# Antibody Fv design against UPF0435 protein EV207_11274

The target was UPF0435 protein EV207_11274 from Sporolactobacillaceae, or possibly one domain of it. The site comprised two helical stretches, rich in acidic and aliphatic side chains, and the loop between them.

Target sequence: MDLTVKSNENIEYMLDVIKKKLQLVNQDVLKPDAFSTEFYEELHDIYQLVQKQSTFSIREMEAILDELKTIRQTTA

Starting Fv: VH: EVQLVESGGGLVQPGGSLRLSCAASGFTLSDYETHWVRQAPGQGLEWVAYINPSDGYTSYADSVKGRFTISADTSKNTAYLQMNSLRAEDTAVYYCAREDPSDEERKFYRELDYWGQGTLVTVSS VL: DIQMTQSPSSLSASVGDRVTITCRASQSIRNGVAWYQQKPGKAPKLLIYSASSLQSGVPSRFSGSRSGTDFTLTISSLQPEDFATYYCQQAFILLSRPTFGQGTKVEIK

Structure prediction before any mutation:
């Protein structure tokens, strides 16, 4: 997977990895169609951050979800 | 009045062990996260470890991992830092400090609102 | 791998001067900067939390600000009791562990 390429497929992949790593498979905030390539680099930064850490406290998981809400785009 | 008081510092030989205590008063230790931060003579601040007593989650700086153990005894309102296999570079003033994990303004930030006075650990032959 | 680059490492100023200390993060940390004051032989004291919020009991001449990844501590009118070393600290929970800048020693002329 070449994550330097901005695509909807790569967005889906990164969100899937984030969901699995944080054990959040059923969270609406992680639906791929709410994310655009406009904020691709921001999502990629979160993905890399999540990949570097093996376990997360409840506070850390809440912070990741809050960050994803911030880059999420449903309206302007 | 919120207070943190460190104790247990002293002179110890390399390879030795020492246990530091951080006695809390004016607040319930288990409602907060406790950190240890150290400062070598003439140097800056270096974070060492923290514990969340409510779930037992701990984290350590790489320089001390495997040698130091942070713990808490909530019945004594006291946190501890067990230091084993001490080295000369562990020589420092050791502070304990408090973080409020429930503060709405600081929810995602680890900010140390109260500090103890520090206890000196000297590791020397 | 967050780095906090604090500048200057030291400065000399007169009573009444405006003093500015800068801390730069190597990546985004939102408002996750705390500022501490440490006087010789004393423990650090929290001054500013969440980049710009003044801790209770801290004089209003202290303020904090953020522009992107650049964070600033300002003392609007330096007082004799402000002779100290100041530290910034990375506080954002997602960047694994708290990290301190190297400090800025403020000396009164």

All structures and binding outcomes were computed, and none was measured. Binder residues are marked HC (heavy chain) or LC (light chain) and numbered sequentially along each chain; unmarked residues are the target's. Each mutant was built on, and compared with, the current lead, initially the starting Fv.

## 1. LC Phe92Trp

LC Phe92Trp was predicted to bind better and became the current lead. In CDR-L3, phenylalanine had only grazed Glu67, whereas tryptophan packed against both Glu67 and Leu49. LC Leu94 lost its own contact with Leu49, but the larger ring probably covered this surface better.

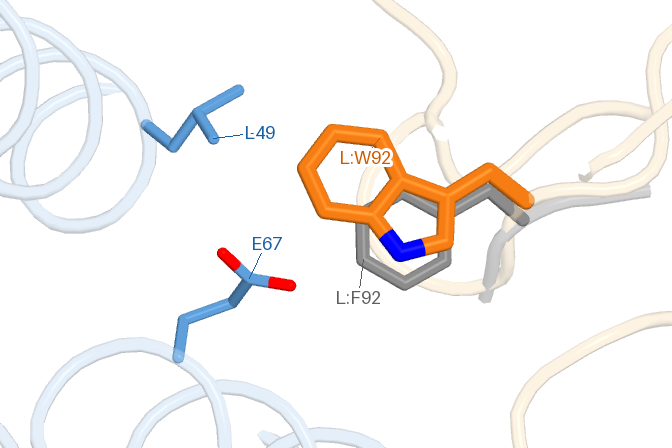
LC Phe92Trp beside Leu49 and Glu67, with the old side chain gray, the new one orange and target residues blue. Only one of the repeated predictions is pictured each time, with dashes for its possible hydrogen bonds; a bond that most other predictions lack is treated as absent in the text.

## 2. HC Tyr57Trp, LC Leu94Pro

The modelled complex with HC Tyr57Trp and LC Leu94Pro was tighter, and both were kept. In CDR-H2, tryptophan extended the tyrosine's packing on Ser57 to Thr55 and Phe56. Proline retained Ala63 and Ile64, gave up Glu60 and may have stiffened CDR-L3. Either change could have contributed.

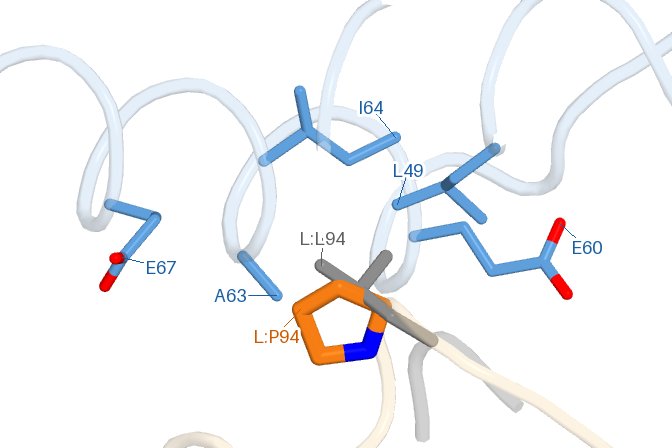
LC Leu94Pro with Leu49, Glu60, Ala63, Ile64 and Glu67.

## 3. HC Glu111Asp

HC Glu111Asp was expected to raise affinity and was carried forward. Neither side chain at this CDR-H3 position made steady contact with the target, so the contacts did not explain the gain.

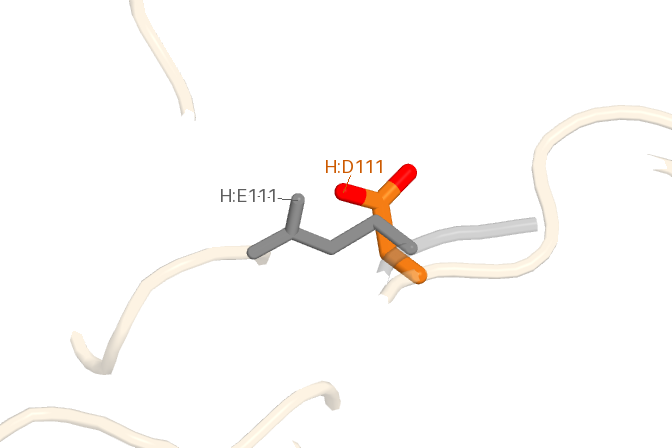
HC Glu111Asp, with no target residue close enough to draw.

## 4. HC Phe108His, LC Ile93Val, LC Ser96Arg

Combining HC Phe108His, LC Ile93Val and LC Ser96Arg gave a predicted gain in affinity, and all three were kept. Histidine preserved the ring packing on Glu62, Ala63 and Asp66 and added a hydrogen bond to Asp66. Valine matched isoleucine's contacts with Arg59, Glu60 and Ala63.

Serine had hydrogen-bonded to Gln53 and Glu60. Arginine kept the Gln53 bond, packed there too, reached the Thr55 backbone and formed a salt bridge with Glu60. Hydrogen-bond donors plausibly suited this acidic surface, though no single change could be credited.

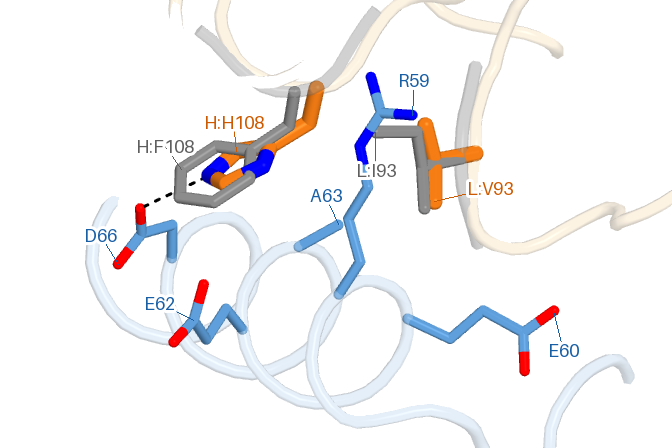
HC Phe108His and LC Ile93Val with Arg59, Glu60, Glu62, Ala63 and Asp66.

## 5. HC Trp57Ser

HC Trp57Ser came out as a weaker binder in the model and was dropped. Serine made no steady contact where tryptophan had lain across Thr55, Phe56 and Ser57, suggesting that the target's loop favored a broad side chain.

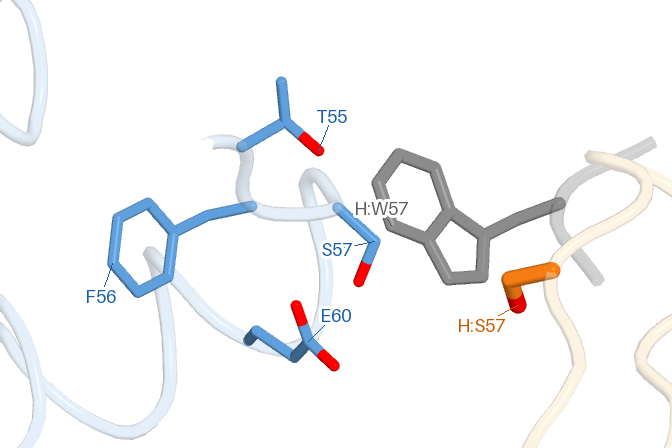
HC Trp57Ser beside Thr55, Phe56, Ser57 and Glu60.

## 6. HC Glu99Asp

With HC Glu99Asp, predicted affinity stayed about level with the current lead, which was retained. Both acids formed a salt bridge from CDR-H3 to Arg59, so the shorter reach appeared sufficient.

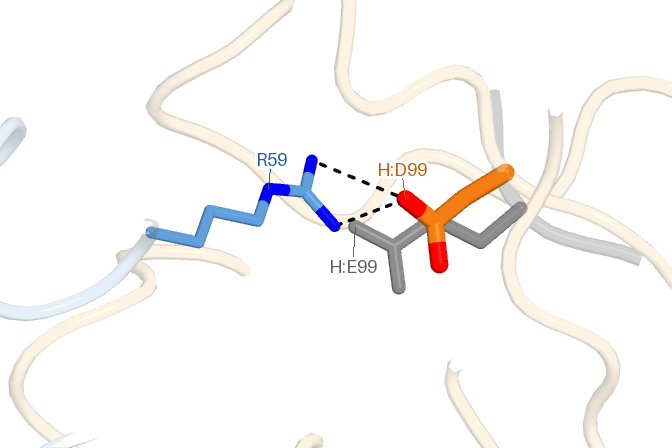
HC Glu99Asp beside Arg59.

## 7. HC Pro101Asp, HC His108Ser, HC Tyr109Thr, LC Arg96Gly

The mutant carrying HC Pro101Asp, HC His108Ser, HC Tyr109Thr and LC Arg96Gly was predicted to bind far worse and was set aside. Aspartate only brushed Arg59, where proline had packed, and serine lost histidine's hold on Glu62, Ala63 and Asp66. Glycine removed arginine's links to Gln53, Thr55 and Glu60. Threonine gained a backbone hydrogen bond to Arg59, apparently too little to offset these losses.

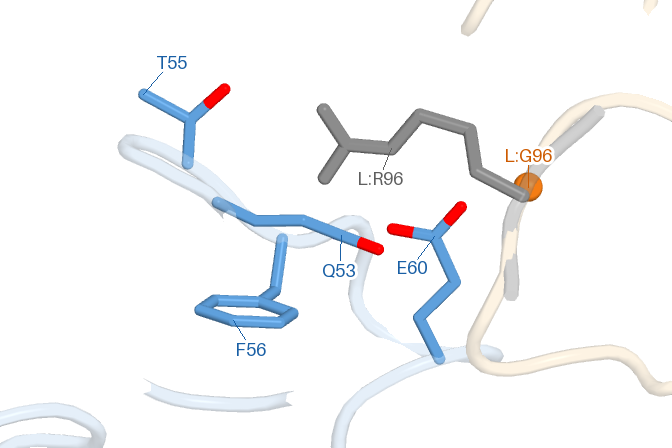
LC Arg96Gly with Gln53, Thr55, Phe56 and Glu60.

## 8. LC Val93Trp

The computed complex with LC Val93Trp was much weaker, and valine stayed. Tryptophan kept Ala63 but left Arg59 and Glu60 for Leu49, Ile64 and Glu67. Meanwhile, LC Trp92 lost Ile46 and LC Arg30 lost its salt bridge to Asp45. The bulky ring probably displaced its neighbors from surface they already covered.

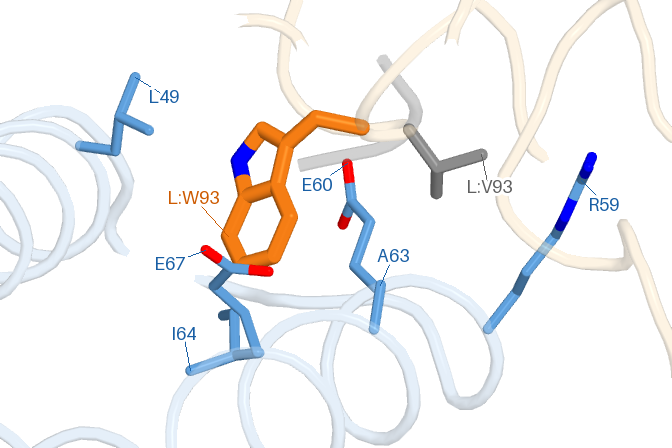
LC Val93Trp with Leu49, Arg59, Glu60, Ala63, Ile64 and Glu67.

## 9. HC Asp100Tyr, LC Arg30Leu

HC Asp100Tyr with LC Arg30Leu was expected to lower affinity sharply, and neither was kept. In CDR-L1, leucine still packed on Glu67 but could not replace arginine's salt bridges to Asp45 and Glu67 or its hydrogen bond to the Glu42 backbone. That loss was the likelier cause. HC position 100 had no steady target contact in either form, although an indirect effect remained possible.

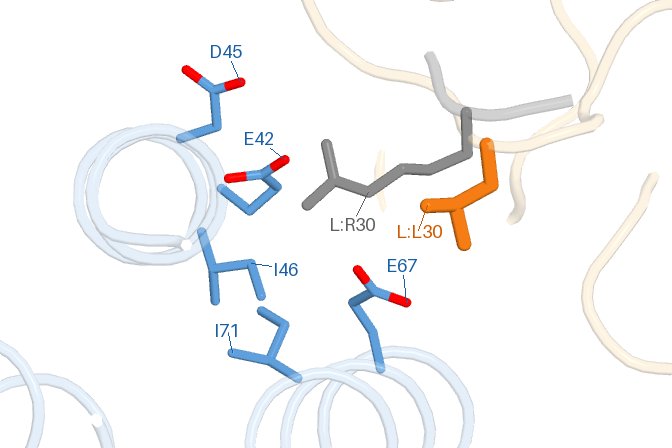
LC Arg30Leu with Glu42, Asp45, Ile46, Glu67 and Ile71.

## 10. HC Asp55Arg, HC Lys107Ile, LC Pro94Leu

Together, HC Asp55Arg, HC Lys107Ile and LC Pro94Leu gave a large predicted loss in affinity and were discarded. Arginine, like aspartate, only skimmed Ile58. Isoleucine made a backbone hydrogen bond to Arg59, which lysine had merely brushed, and leucine added Glu60 to proline's contacts. The cost may have arisen elsewhere: HC Trp57 slipped off Thr55 and Phe56, and LC Arg30 lost its bridge to Asp45.

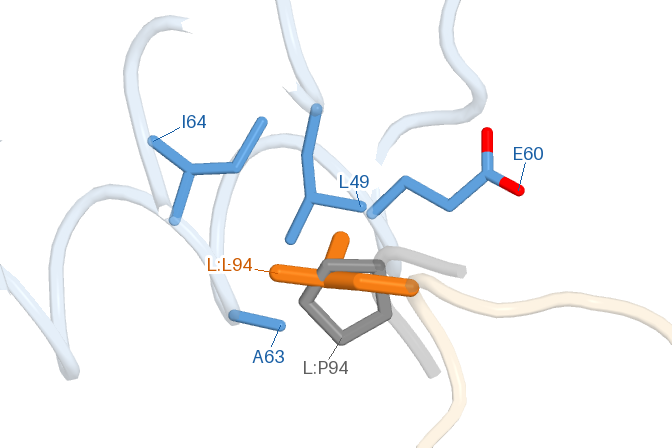
LC Pro94Leu with Leu49, Glu60, Ala63 and Ile64.

## 11. HC Lys107Gln, LC Ser28Phe

The pair HC Lys107Gln and LC Ser28Phe bound less well in the model and was not kept. Glutamine gained a backbone hydrogen bond to Arg59, and phenylalanine packed on Glu42 and Asp45, where serine had hardly reached. However, the links from LC Arg30 to Asp45, LC Trp92 to Ile46 and the HC His108 hydrogen bond to Asp66 disappeared. The new contacts were probably worth less than the old.

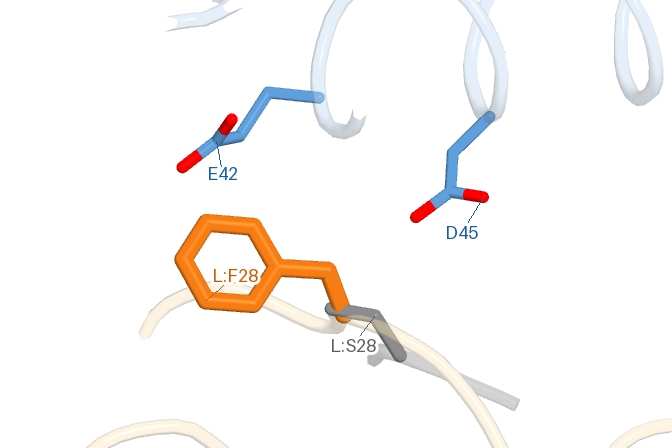
LC Ser28Phe beside Glu42 and Asp45.

## 12. HC Asn52Glu, HC Glu99Asp, HC Lys107Arg, LC Leu95Val

With HC Asn52Glu, HC Glu99Asp, HC Lys107Arg and LC Leu95Val, predicted affinity improved, and this mutant became the current lead. Where asparagine had made no steady contact, glutamate hydrogen-bonded to Ser57 and packed on Arg59, despite lying near the like-charged Glu60. Arginine added a salt bridge to Asp66 and a backbone hydrogen bond to Arg59. Nearby, HC Asp55 engaged Ile58.

HC Asp99 kept the bridge to Arg59, and valine kept the packing on Leu49. The new polar contacts were a plausible source of the gain, but their shares were unresolved.

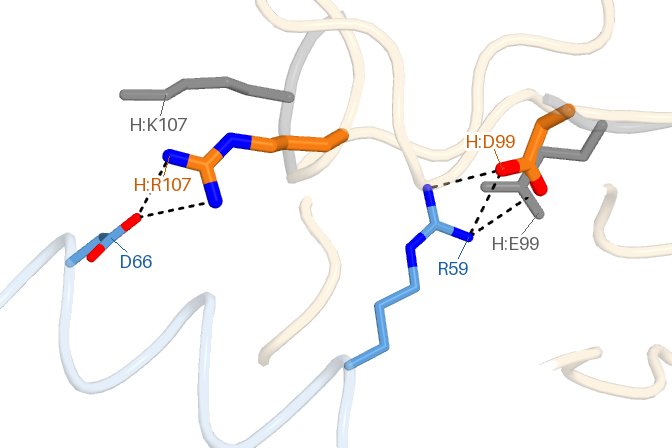
HC Lys107Arg and HC Glu99Asp with Arg59 and Asp66.

## 13. HC Glu33Met, HC Arg107Asn, LC Arg30Gly, LC Val95Ser

The mutant with HC Glu33Met, HC Arg107Asn, LC Arg30Gly and LC Val95Ser was computed to bind far worse and was dropped. Methionine lost the CDR-H1 salt bridge to Arg59, asparagine the one to Asp66, and glycine those to Asp45 and Glu67. Serine scarcely reached Leu49. Removing so much charge pairing probably drove the decline.

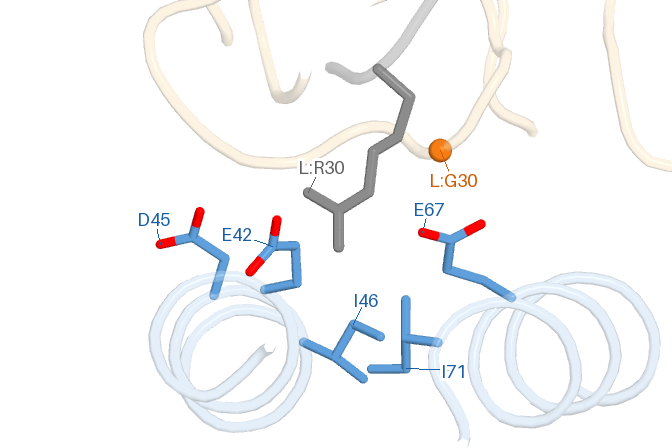
LC Arg30Gly with Glu42, Asp45, Ile46, Glu67 and Ile71.

## 14. LC Trp92Asn

The modelled complex with LC Trp92Asn was far weaker, so tryptophan stayed. Asparagine retained none of the packing on Ile46, Leu49 and Glu67, and LC Arg30 came away from Glu42. As with mutant 1, this largely nonpolar patch appeared to favor a large ring.

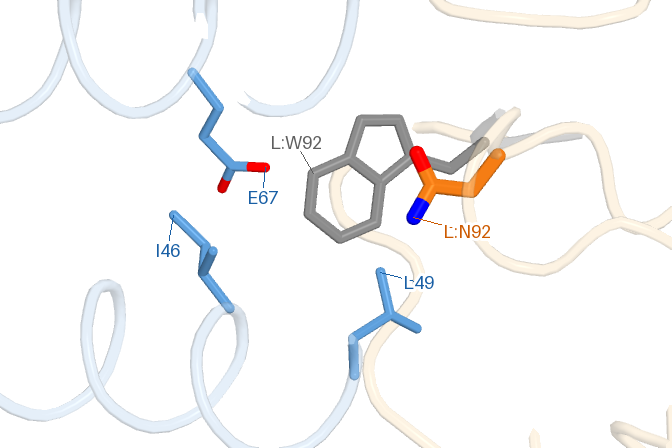
LC Trp92Asn beside Ile46, Leu49 and Glu67.

## 15. HC Trp57Tyr, HC His108Phe, LC Trp92Ile, LC Arg96Ser

The set HC Trp57Tyr, HC His108Phe, LC Trp92Ile and LC Arg96Ser was expected to lower affinity greatly and was discarded. Tyrosine hydrogen-bonded to Thr55 but lost Phe56, while phenylalanine shifted from Glu62 and Asp66 toward Ile64 and Glu67. Isoleucine reached only Leu49, and serine kept only the Gln53 hydrogen bond. Reduced packing and lost polar contacts may both have contributed.

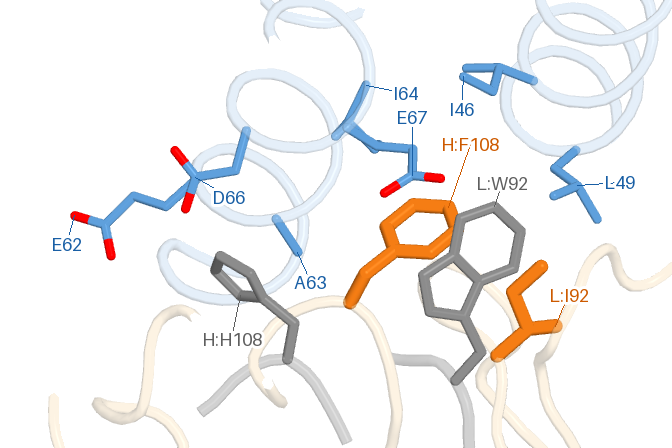
HC His108Phe and LC Trp92Ile with Ile46, Leu49, Glu62, Ala63, Asp66 and Glu67.

## 16. HC Asp55Met, HC Trp57Leu, HC His108Tyr, LC Pro94Val

Combining HC Asp55Met, HC Trp57Leu, HC His108Tyr and LC Pro94Val gave a large predicted loss in affinity, leaving the current lead in place. Methionine gave up Ile58 for Ser57, leucine reached only Ser57, and HC Glu52 lost its hold on Ser57 and Arg59. Tyrosine packed like histidine but lacked the Asp66 hydrogen bond, while valine added Leu49. The loosened CDR-H2 was a likely contributor.

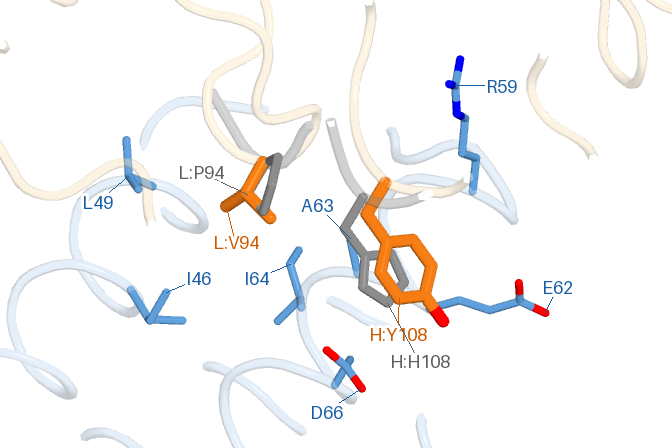
HC His108Tyr and LC Pro94Val with Leu49, Arg59, Glu62, Ala63, Ile64 and Asp66.

## What the predictions favored

Mutant 12 was the best design overall, with a confidently modelled interface and far better predicted binding than the starting Fv.

Final Fv: VH: EVQLVESGGGLVQPGGSLRLSCAASGFTLSDYETHWVRQAPGQGLEWVAYIEPSDGWTSYADSVKGRFTISADTSKNTAYLQMNSLRAEDTAVYYCARDDPSDEERRHYRDLDYWGQGTLVTVSS VL: DIQMTQSPSSLSASVGDRVTITCRASQSIRNGVAWYQQKPGKAPKLLIYSASSLQSGVPSRFSGSRSGTDFTLTISSLQPEDFATYYCQQAWVPVRRPTFGQGTKVEIK

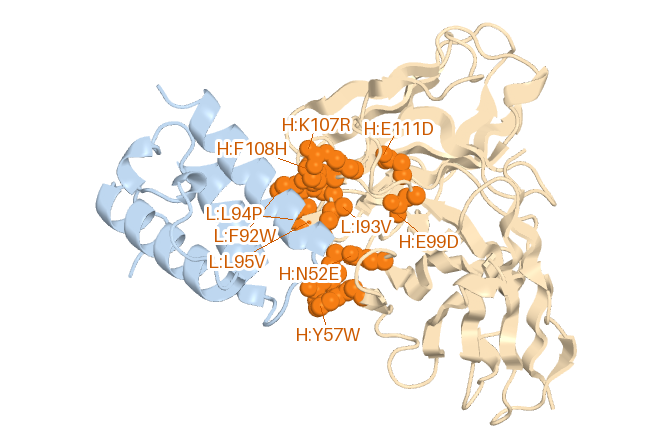
The final complex, with the target pale blue, the binder pale orange and side chains that differ from the start as orange spheres.

Single changes gave the clearest evidence. The predictions favored tryptophan at LC 92, over Ile46 and Leu49, and at HC 57, across Thr55 to Ser57. LC 93 suited a compact aliphatic side chain, and HC 99 accepted either acid opposite Arg59. Aspartate was preferred at HC 111 for reasons that remained unclear.

Combined changes suggested, less firmly, a need for complementary charge and hydrogen bonding: HC Glu33 against Arg59, HC Glu52 and HC Asp55 at Ser57 and Ile58, LC Arg30 against Asp45 and Glu67, LC Arg96 against Glu60, and HC Arg107 and HC His108 at Asp66. The models argued against shrinking either tryptophan, crowding LC 93, stripping salt bridges, or adding packing at the expense of established contacts.